User: My target is a bacterial HTH arsR-type domain-containing protein: MFVQRAMEHLYEDDALELAEIFHLLGDASRLRIVYACLAGPVSAGVLASGLGLSPSLVSHHLRLLKAARILASERRGRQIFYSALDDHIRDMLRDMVIHIKEDHGEDTV

The starting minibinder is: PSPFDIDSVEQLFEVVRALIEEDDPPTPAEIYDLGYHYFEVERLLSPDQQRRLLAIIGMYFNGEASKEELLRRLEALAEDWRETVRRR

This is the structural model for those sequences.
């Protein structure tokens, strides 16, 4: 049996970084936090109240999501606001939501 | 600490600086968010640095020191924290 080896390769460092991102997104509370940030900047207090999450849980998740380069933060006066790091994170998650909602019919012609 | 951890601690210092410098009292949202940001970074501060920061915040809310004195304490704390990061 012969396997054709003409394929694209993902460098190991990139694979490790992507795997960390997906690992962190594999928690429902973290995913809800990230998704809440996709439309624009949101403060920690608004995230906690809007999602019904404890202060310590929100703070912990925000730290992890920033360290993994999923979210960014910006100071505006005396508050800090969180948003998706870039359009790629936003677009990826929106596409995945579309994916899970699509009817994957099996009667293809 | 990662560059994002360093940025998070510096953002907290800048929030506290803005709190002290501005004449207007903080809004309830600003006070509430300060707590969340402190919890985000508390493990990046030594127990002594945590105590010093909370003392600065406490003195601010109680009116227990001048703006100049609070800013002086905050800058000393920030410099001390940056030095500990450089040694690691």
């Amino acid at each position: 049996m012969f396997v054709q080896r003409a394929m694209e390769h993902l460098y190991e460092d990139d694979a490790l970084e992507l795997a960390e991102i997906f690992h962190l997104l594999g928690d429902a509370s973290r995913l809800r936090i990230v998704y809440a940030c996709l439309a624009g900047p949101v403060s920690a207090g608004v995230l906690a109240s809007g999602l019904g999450l404890s202060p310590s849980l929100v703070s912990h998740h925000l730290r992890l999501l920033k360290a993994a380069r999923i979210l960014a933060s910006e100071r505006r006066g005396r508050q800090i606001f969180y948003s998706a790091l870039d359009d790629h994170i936003r677009d990826m998650l929106r596409d995945m939501v579309i994916h899970i909602k699509e009817d994957h019919g099996e009667d293809t012609v | 600490p990662s560059p994002f951890d360093i940025d998070s601690v510096e953002q907290l210092f800048e929030v506290v600086r803005a709190l002290i410098e501005e004449d207007d009292p903080p809004t309830p949202a600003e006070i509430y968010d300060l707590g969340y940001h402190y919890f985000e970074v508390e493990r990046l501060l030594s127990p002594d640095q945590q105590r010093r920061l909370l003392a600065i915040i406490g003195m601010y809310f109680n009116g227990e020191a001048s703006k100049e004195e609070l800013l002086r304490r905050l800058e000393a704390l920030a410099e001390d924290w940056r030095e500990t990061v450089r040694r690691r």

How does it sit on the target?

Reply: The binder's first helix runs from the target's K66 along the strands carrying S73 and I80. Its second helix lies against the target's G45, P55 and R63, and the connecting loop meets the target's R78. All structures and outcomes here come from computation, not from experiment. Each mutant is built on and compared with the running best, initially this design.

User: What do P26L and D33I do?

Reply: The modelled interaction gets far weaker, with no reliable pose. Loop residue P26 only grazes the target's R78, but D33 in the second helix hydrogen-bonds to the target's S43, Q79 and G45 backbone. Isoleucine's side chain cannot make those bonds, which may explain the loss.

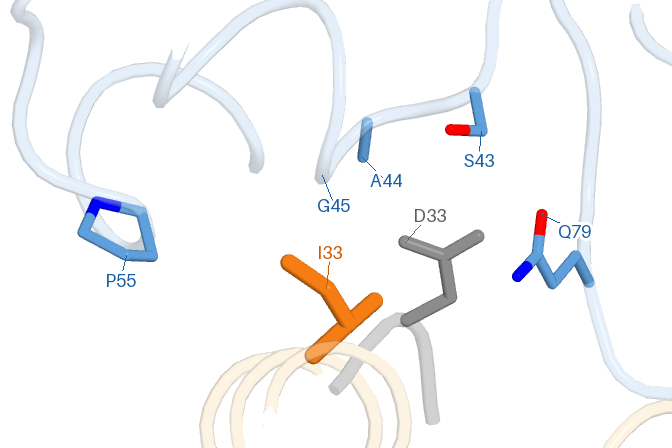
D33I is shown with the old side chain gray, the new one orange and target residues, including S43, G45 and Q79, blue. These views use one predicted model apiece and draw its polar contacts as dashes; only those that persist from model to model count as bonds in the text.

User: What about E22D with Y32F?

Reply: Predicted binding is about the same, so neither is kept. The shorter acid in the loop still forms a salt bridge with the target's R78. In the second helix, position 32 loses contact with the target's G45, while R43 gains packing against the target's R63.

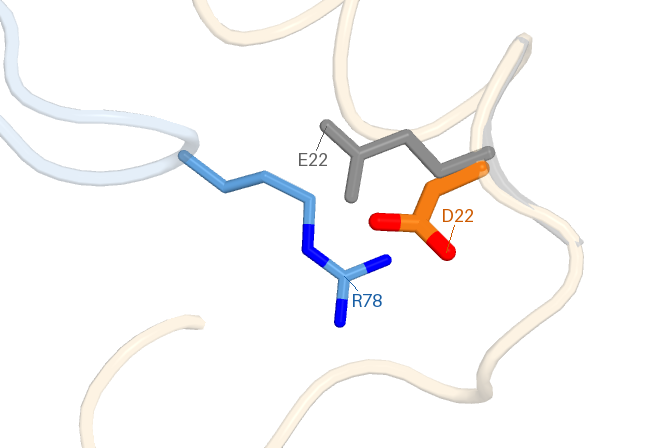
E22D is shown beside the target's R78.

User: And L19Y with E30D?

Reply: This mutant is predicted to bind far more weakly and cannot be placed confidently. L19 in the first helix and E30 in the second both touch the target's R78, E30 with a salt bridge. Aspartate may fall short there, though tyrosine could also contribute.

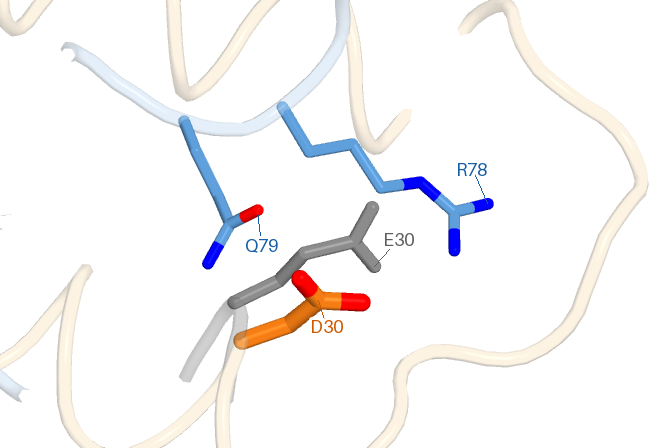
E30D is shown with the target's R78 and Q79.

User: How do L12Y and E14R fare?

Reply: They make the modelled interaction much weaker, leaving the pose uncertain. In the first helix, L12 skims the target's I80 and E14 rests against its R75. Tyrosine may crowd the site, and arginine would put like charges together.

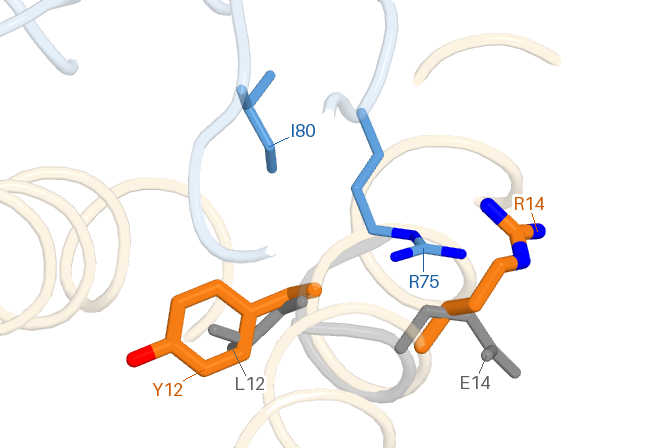
L12Y and E14R are overlaid on the earlier pose near the target's R75 and I80.

User: What happens with Q11L and E40N?

Reply: Predicted binding falls sharply, and no dependable pose emerges. Q11 in the first helix hydrogen-bonds to the target's S73, which leucine's side chain cannot do. E40 in the second forms a salt bridge with the target's K66, which needs a charge asparagine lacks. Their effects cannot be separated.

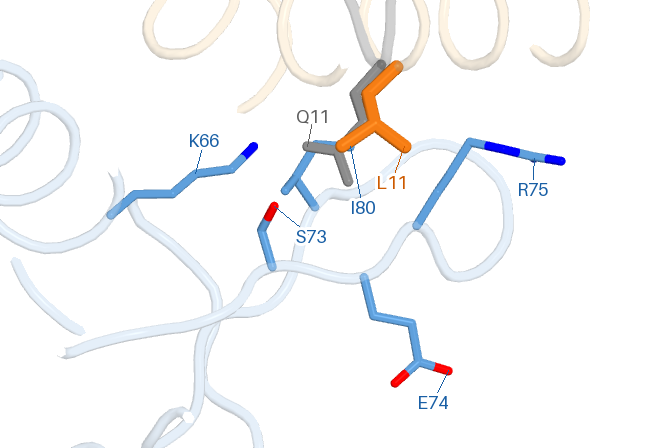
Q11L is shown near the target's S73 and I80.

User: And D5H with D24W?

Reply: The modelled interaction is far weaker, without a trustworthy pose. Histidine probably forfeits the first helix's salt bridge from D5 to the target's R63. Loop residue D24 bonds to the target's R78 through its backbone, so any harm from tryptophan may involve loop shape.

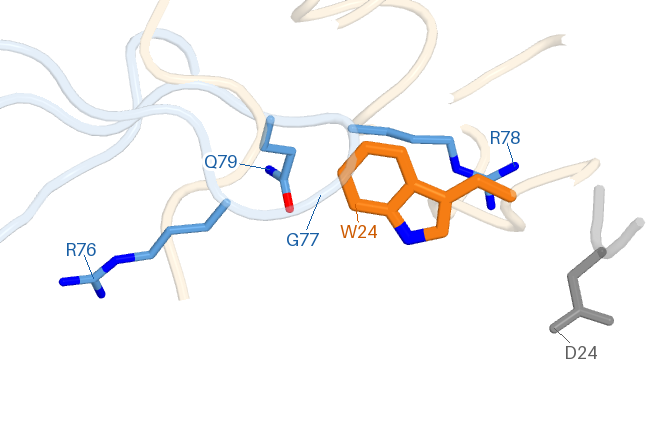
D24W is overlaid on the earlier pose near the target's G77 and R78.

User: What about S8Y and A18W?

Reply: The pair is predicted to bind much more weakly, with its placement unresolved. In the first helix, S8 hydrogen-bonds to the target's K66 and A18 nestles against its R78. Large rings may not fit where these small residues sit.

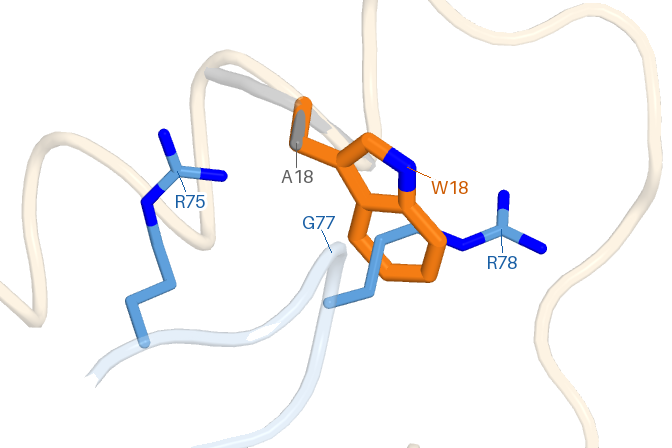
A18W is overlaid on the earlier pose beside the target's R75 and R78.

User: How about E22K with E30Y?

Reply: The modelled interaction weakens greatly, and no clear pose remains. Both glutamates form salt bridges with the target's R78. Removing both acids and adding a positive charge plausibly makes the site inhospitable to arginine.

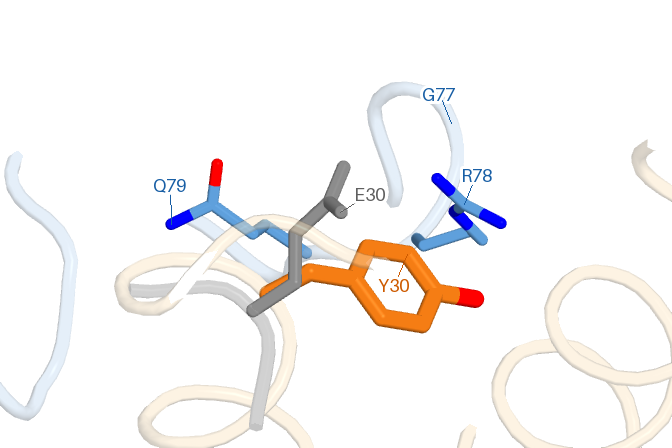
E30Y is overlaid on the earlier pose by the target's R78 and Q79.

User: What do Q11S and E40H give?

Reply: Much weaker predicted binding, with no reliable pose. Serine may be too short to reach the target's S73, and histidine is a poor replacement for an acid beside its K66.

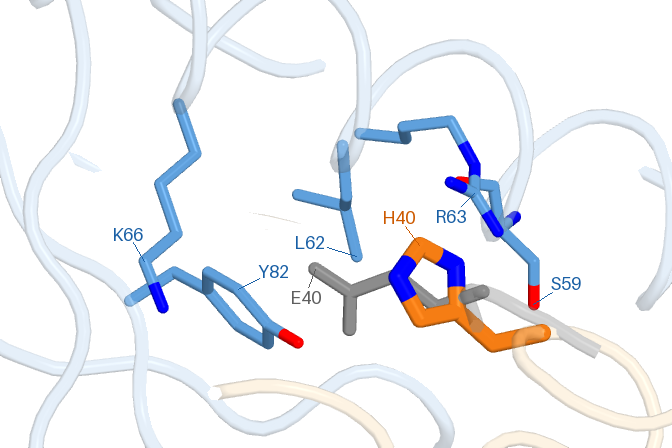
E40H is shown among the target's R63, K66 and Y82.

User: And A18E with E30T?

Reply: This mutant is expected to bind far more weakly, and its pose is uncertain. Threonine removes E30's charge beside the target's R78. The new acid at position 18 evidently does not compensate, and may itself be too large.

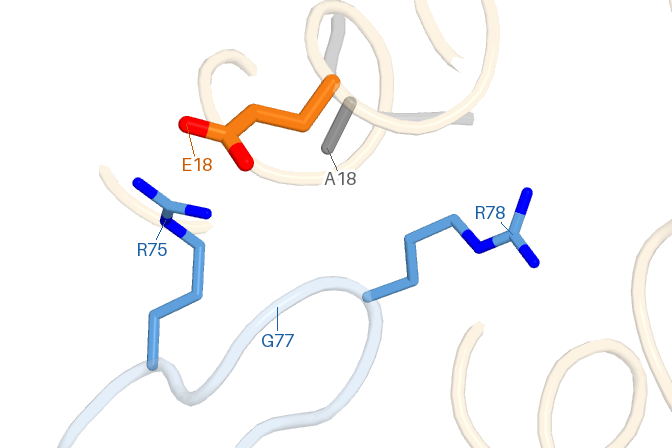
A18E is overlaid on the earlier pose near the target's R75 and R78.

User: What about A18K with L44W?

Reply: The modelled interaction becomes much weaker, with no convincing placement. Lysine brings bulk and positive charge toward the target's R78, a plausible cause. L44 in the second helix has no consistent target contact, so tryptophan's part is unclear.

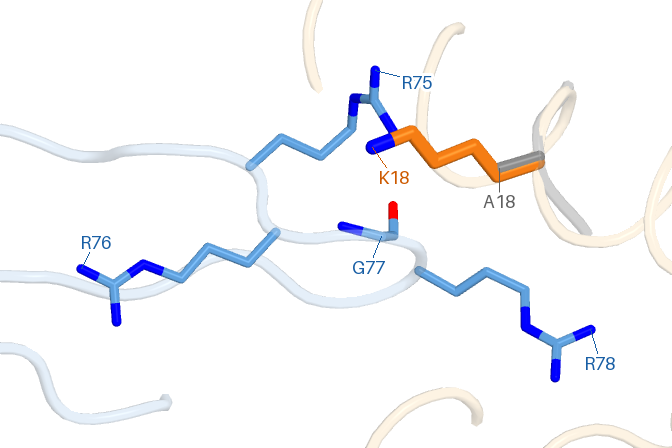
A18K is overlaid on the earlier pose beside the target's R75, R76 and R78.

User: How do F4Q and R43D fare?

Reply: The modelled interaction gets stronger, and this becomes the running best. In the first helix, Q4 keeps F4's packing against the target's K66 and A67 but loses its R69. In the second, D43 forms a salt bridge with the target's R63, where R43 had no stable contact, so the charge reversal plausibly helps. The binder's L44 also meets that arginine, while its Y32 leaves the target's G45 and its D33 loses the bond to the target's S43.

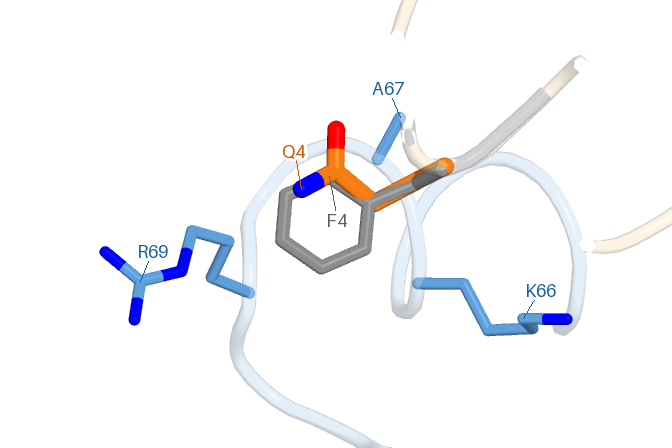
F4Q is shown with the target's K66, A67 and R69.

User: What happens with Y32Q and F39L?

Reply: This mutant is predicted to bind more tightly, so both second-helix substitutions carry forward. F39 only brushes the target's S59, whereas L39 packs against its P55, perhaps a better nonpolar fit. Q32 gains a faint contact with the target's G45, and the binder's D33 regains its bond to the target's S43.

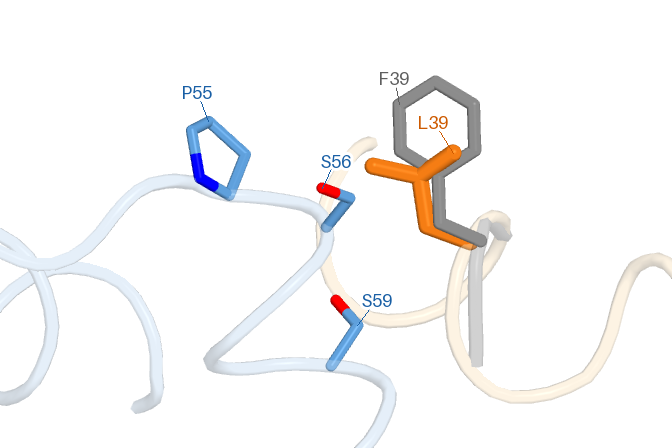
F39L is shown beside the target's P55, S56 and S59.

User: And L19F with H37A?

Reply: The modelled interaction strengthens, and both join the running best. F19 retains leucine's packing against the target's R78 and adds a backbone hydrogen bond to it. The binder's E22 backbone also bonds to that arginine, replacing P25's. In the second helix, alanine gives up most of H37's contact with the target's I80. The loop may settle better, but neither substitution can be credited alone.

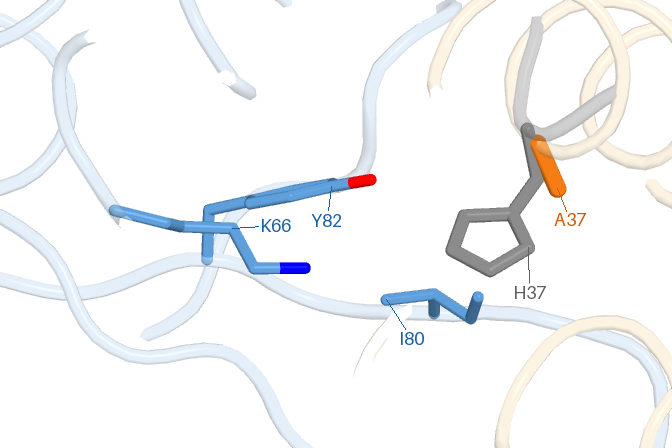
H37A is shown near the target's K66, I80 and Y82.

User: What about D24E and G58R?

Reply: Predicted binding is essentially unchanged, and the running best stays. Position 24 keeps its backbone bond to the target's R78, while position 58 in the third helix makes no lasting target contact with either side chain.

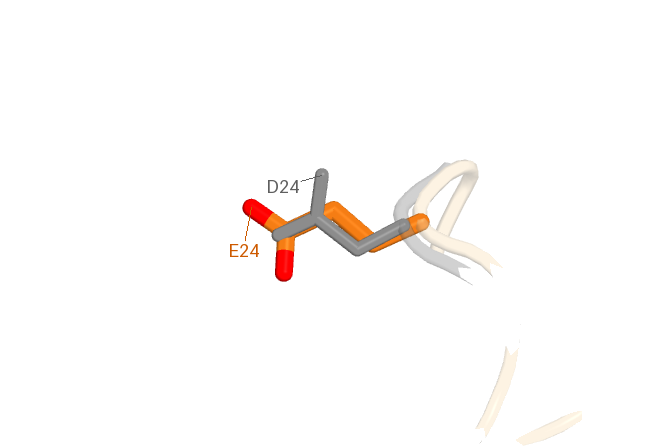
D24E is shown with no target residue close enough to draw.

User: What do V15L and E40Y do?

Reply: Together they make the modelled interaction far weaker. Y40 packs against the target's L62, R63, K66 and Y82 but loses glutamate's salt bridge and hydrogen bond. In the first helix, L15 adds the target's Q79 to valine's contacts, while the binder's F19 and E22 lose their backbone bonds to the target's R78. The extra bulk may disturb the fit.

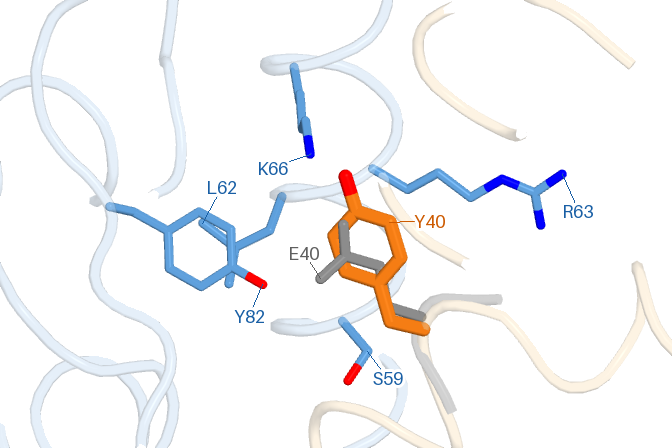
E40Y is shown among the target's L62, R63, K66 and Y82.

User: And Y36I with E40S?

Reply: The modelled interaction holds about level, and neither is kept. In the second helix, I36 still touches the target's A44, P55 and S59 but loses its G45, A48 and V58. S40 gives up the salt bridge to the target's K66, but the binder's D7 forms one, possibly compensating.

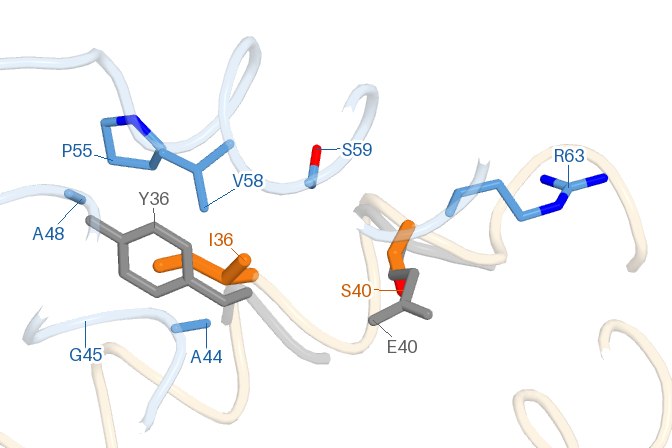
Y36I and E40S are shown with the target's A44, P55, S59 and R63.

User: How about F19D with E40V?

Reply: Predicted binding is much the same, so the running best stands. D19 forms a salt bridge with the target's R78 as the binder's E22 loses its own. V40 lies against the target's S59 and R63, and the binder's D7 again takes over pairing with the target's K66. The acids appear to trade roles.

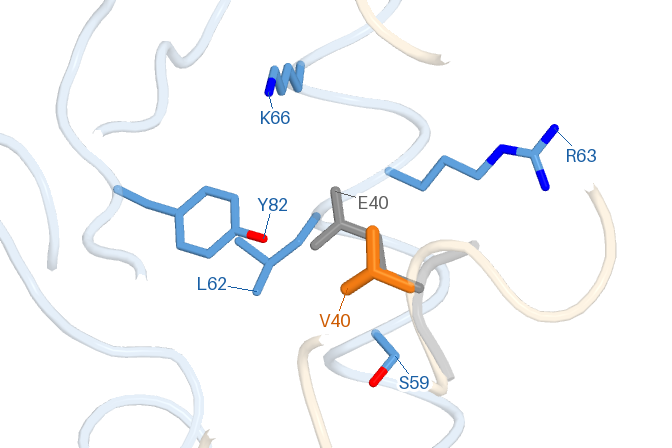
E40V is shown near the target's S59, R63 and K66.

User: Which design is best overall, and what does this target want?

Reply: The best carries F4Q, L19F, Y32Q, H37A, F39L and R43D, and is predicted to bind far more tightly than the start: PSPQDIDSVEQLFEVVRAFIEEDDPPTPAEIQDLGYAYLEVEDLLSPDQQRRLLAIIGMYFNGEASKEELLRRLEALAEDWRETVRRR

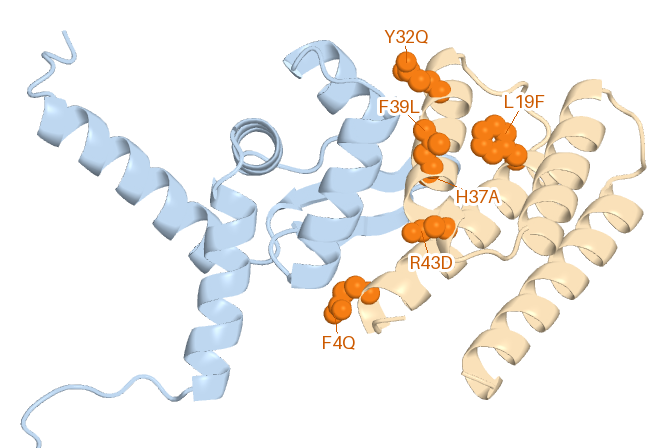
The final complex shows the target in pale blue, the binder in pale orange and the changed side chains as orange spheres.

The predictions favor acids facing the target's basic residues: binder E22 and E30 at R78, D5 and D43 at R63, and E40 or D7 at K66. They also favor hydrogen-bonding side chains at binder positions 11 and 33, and hydrophobic packing from its V15, F19, Y36 and L39.

Because substitutions come in pairs, single-position lessons remain inferences. Binder positions 19, 36 and 40 tolerate some variety. The predictions disfavor enlarging the binder's A18, replacing its Q11, E30 or D33, putting a bulky ring at position 40, or bringing positive charge near the target's arginines.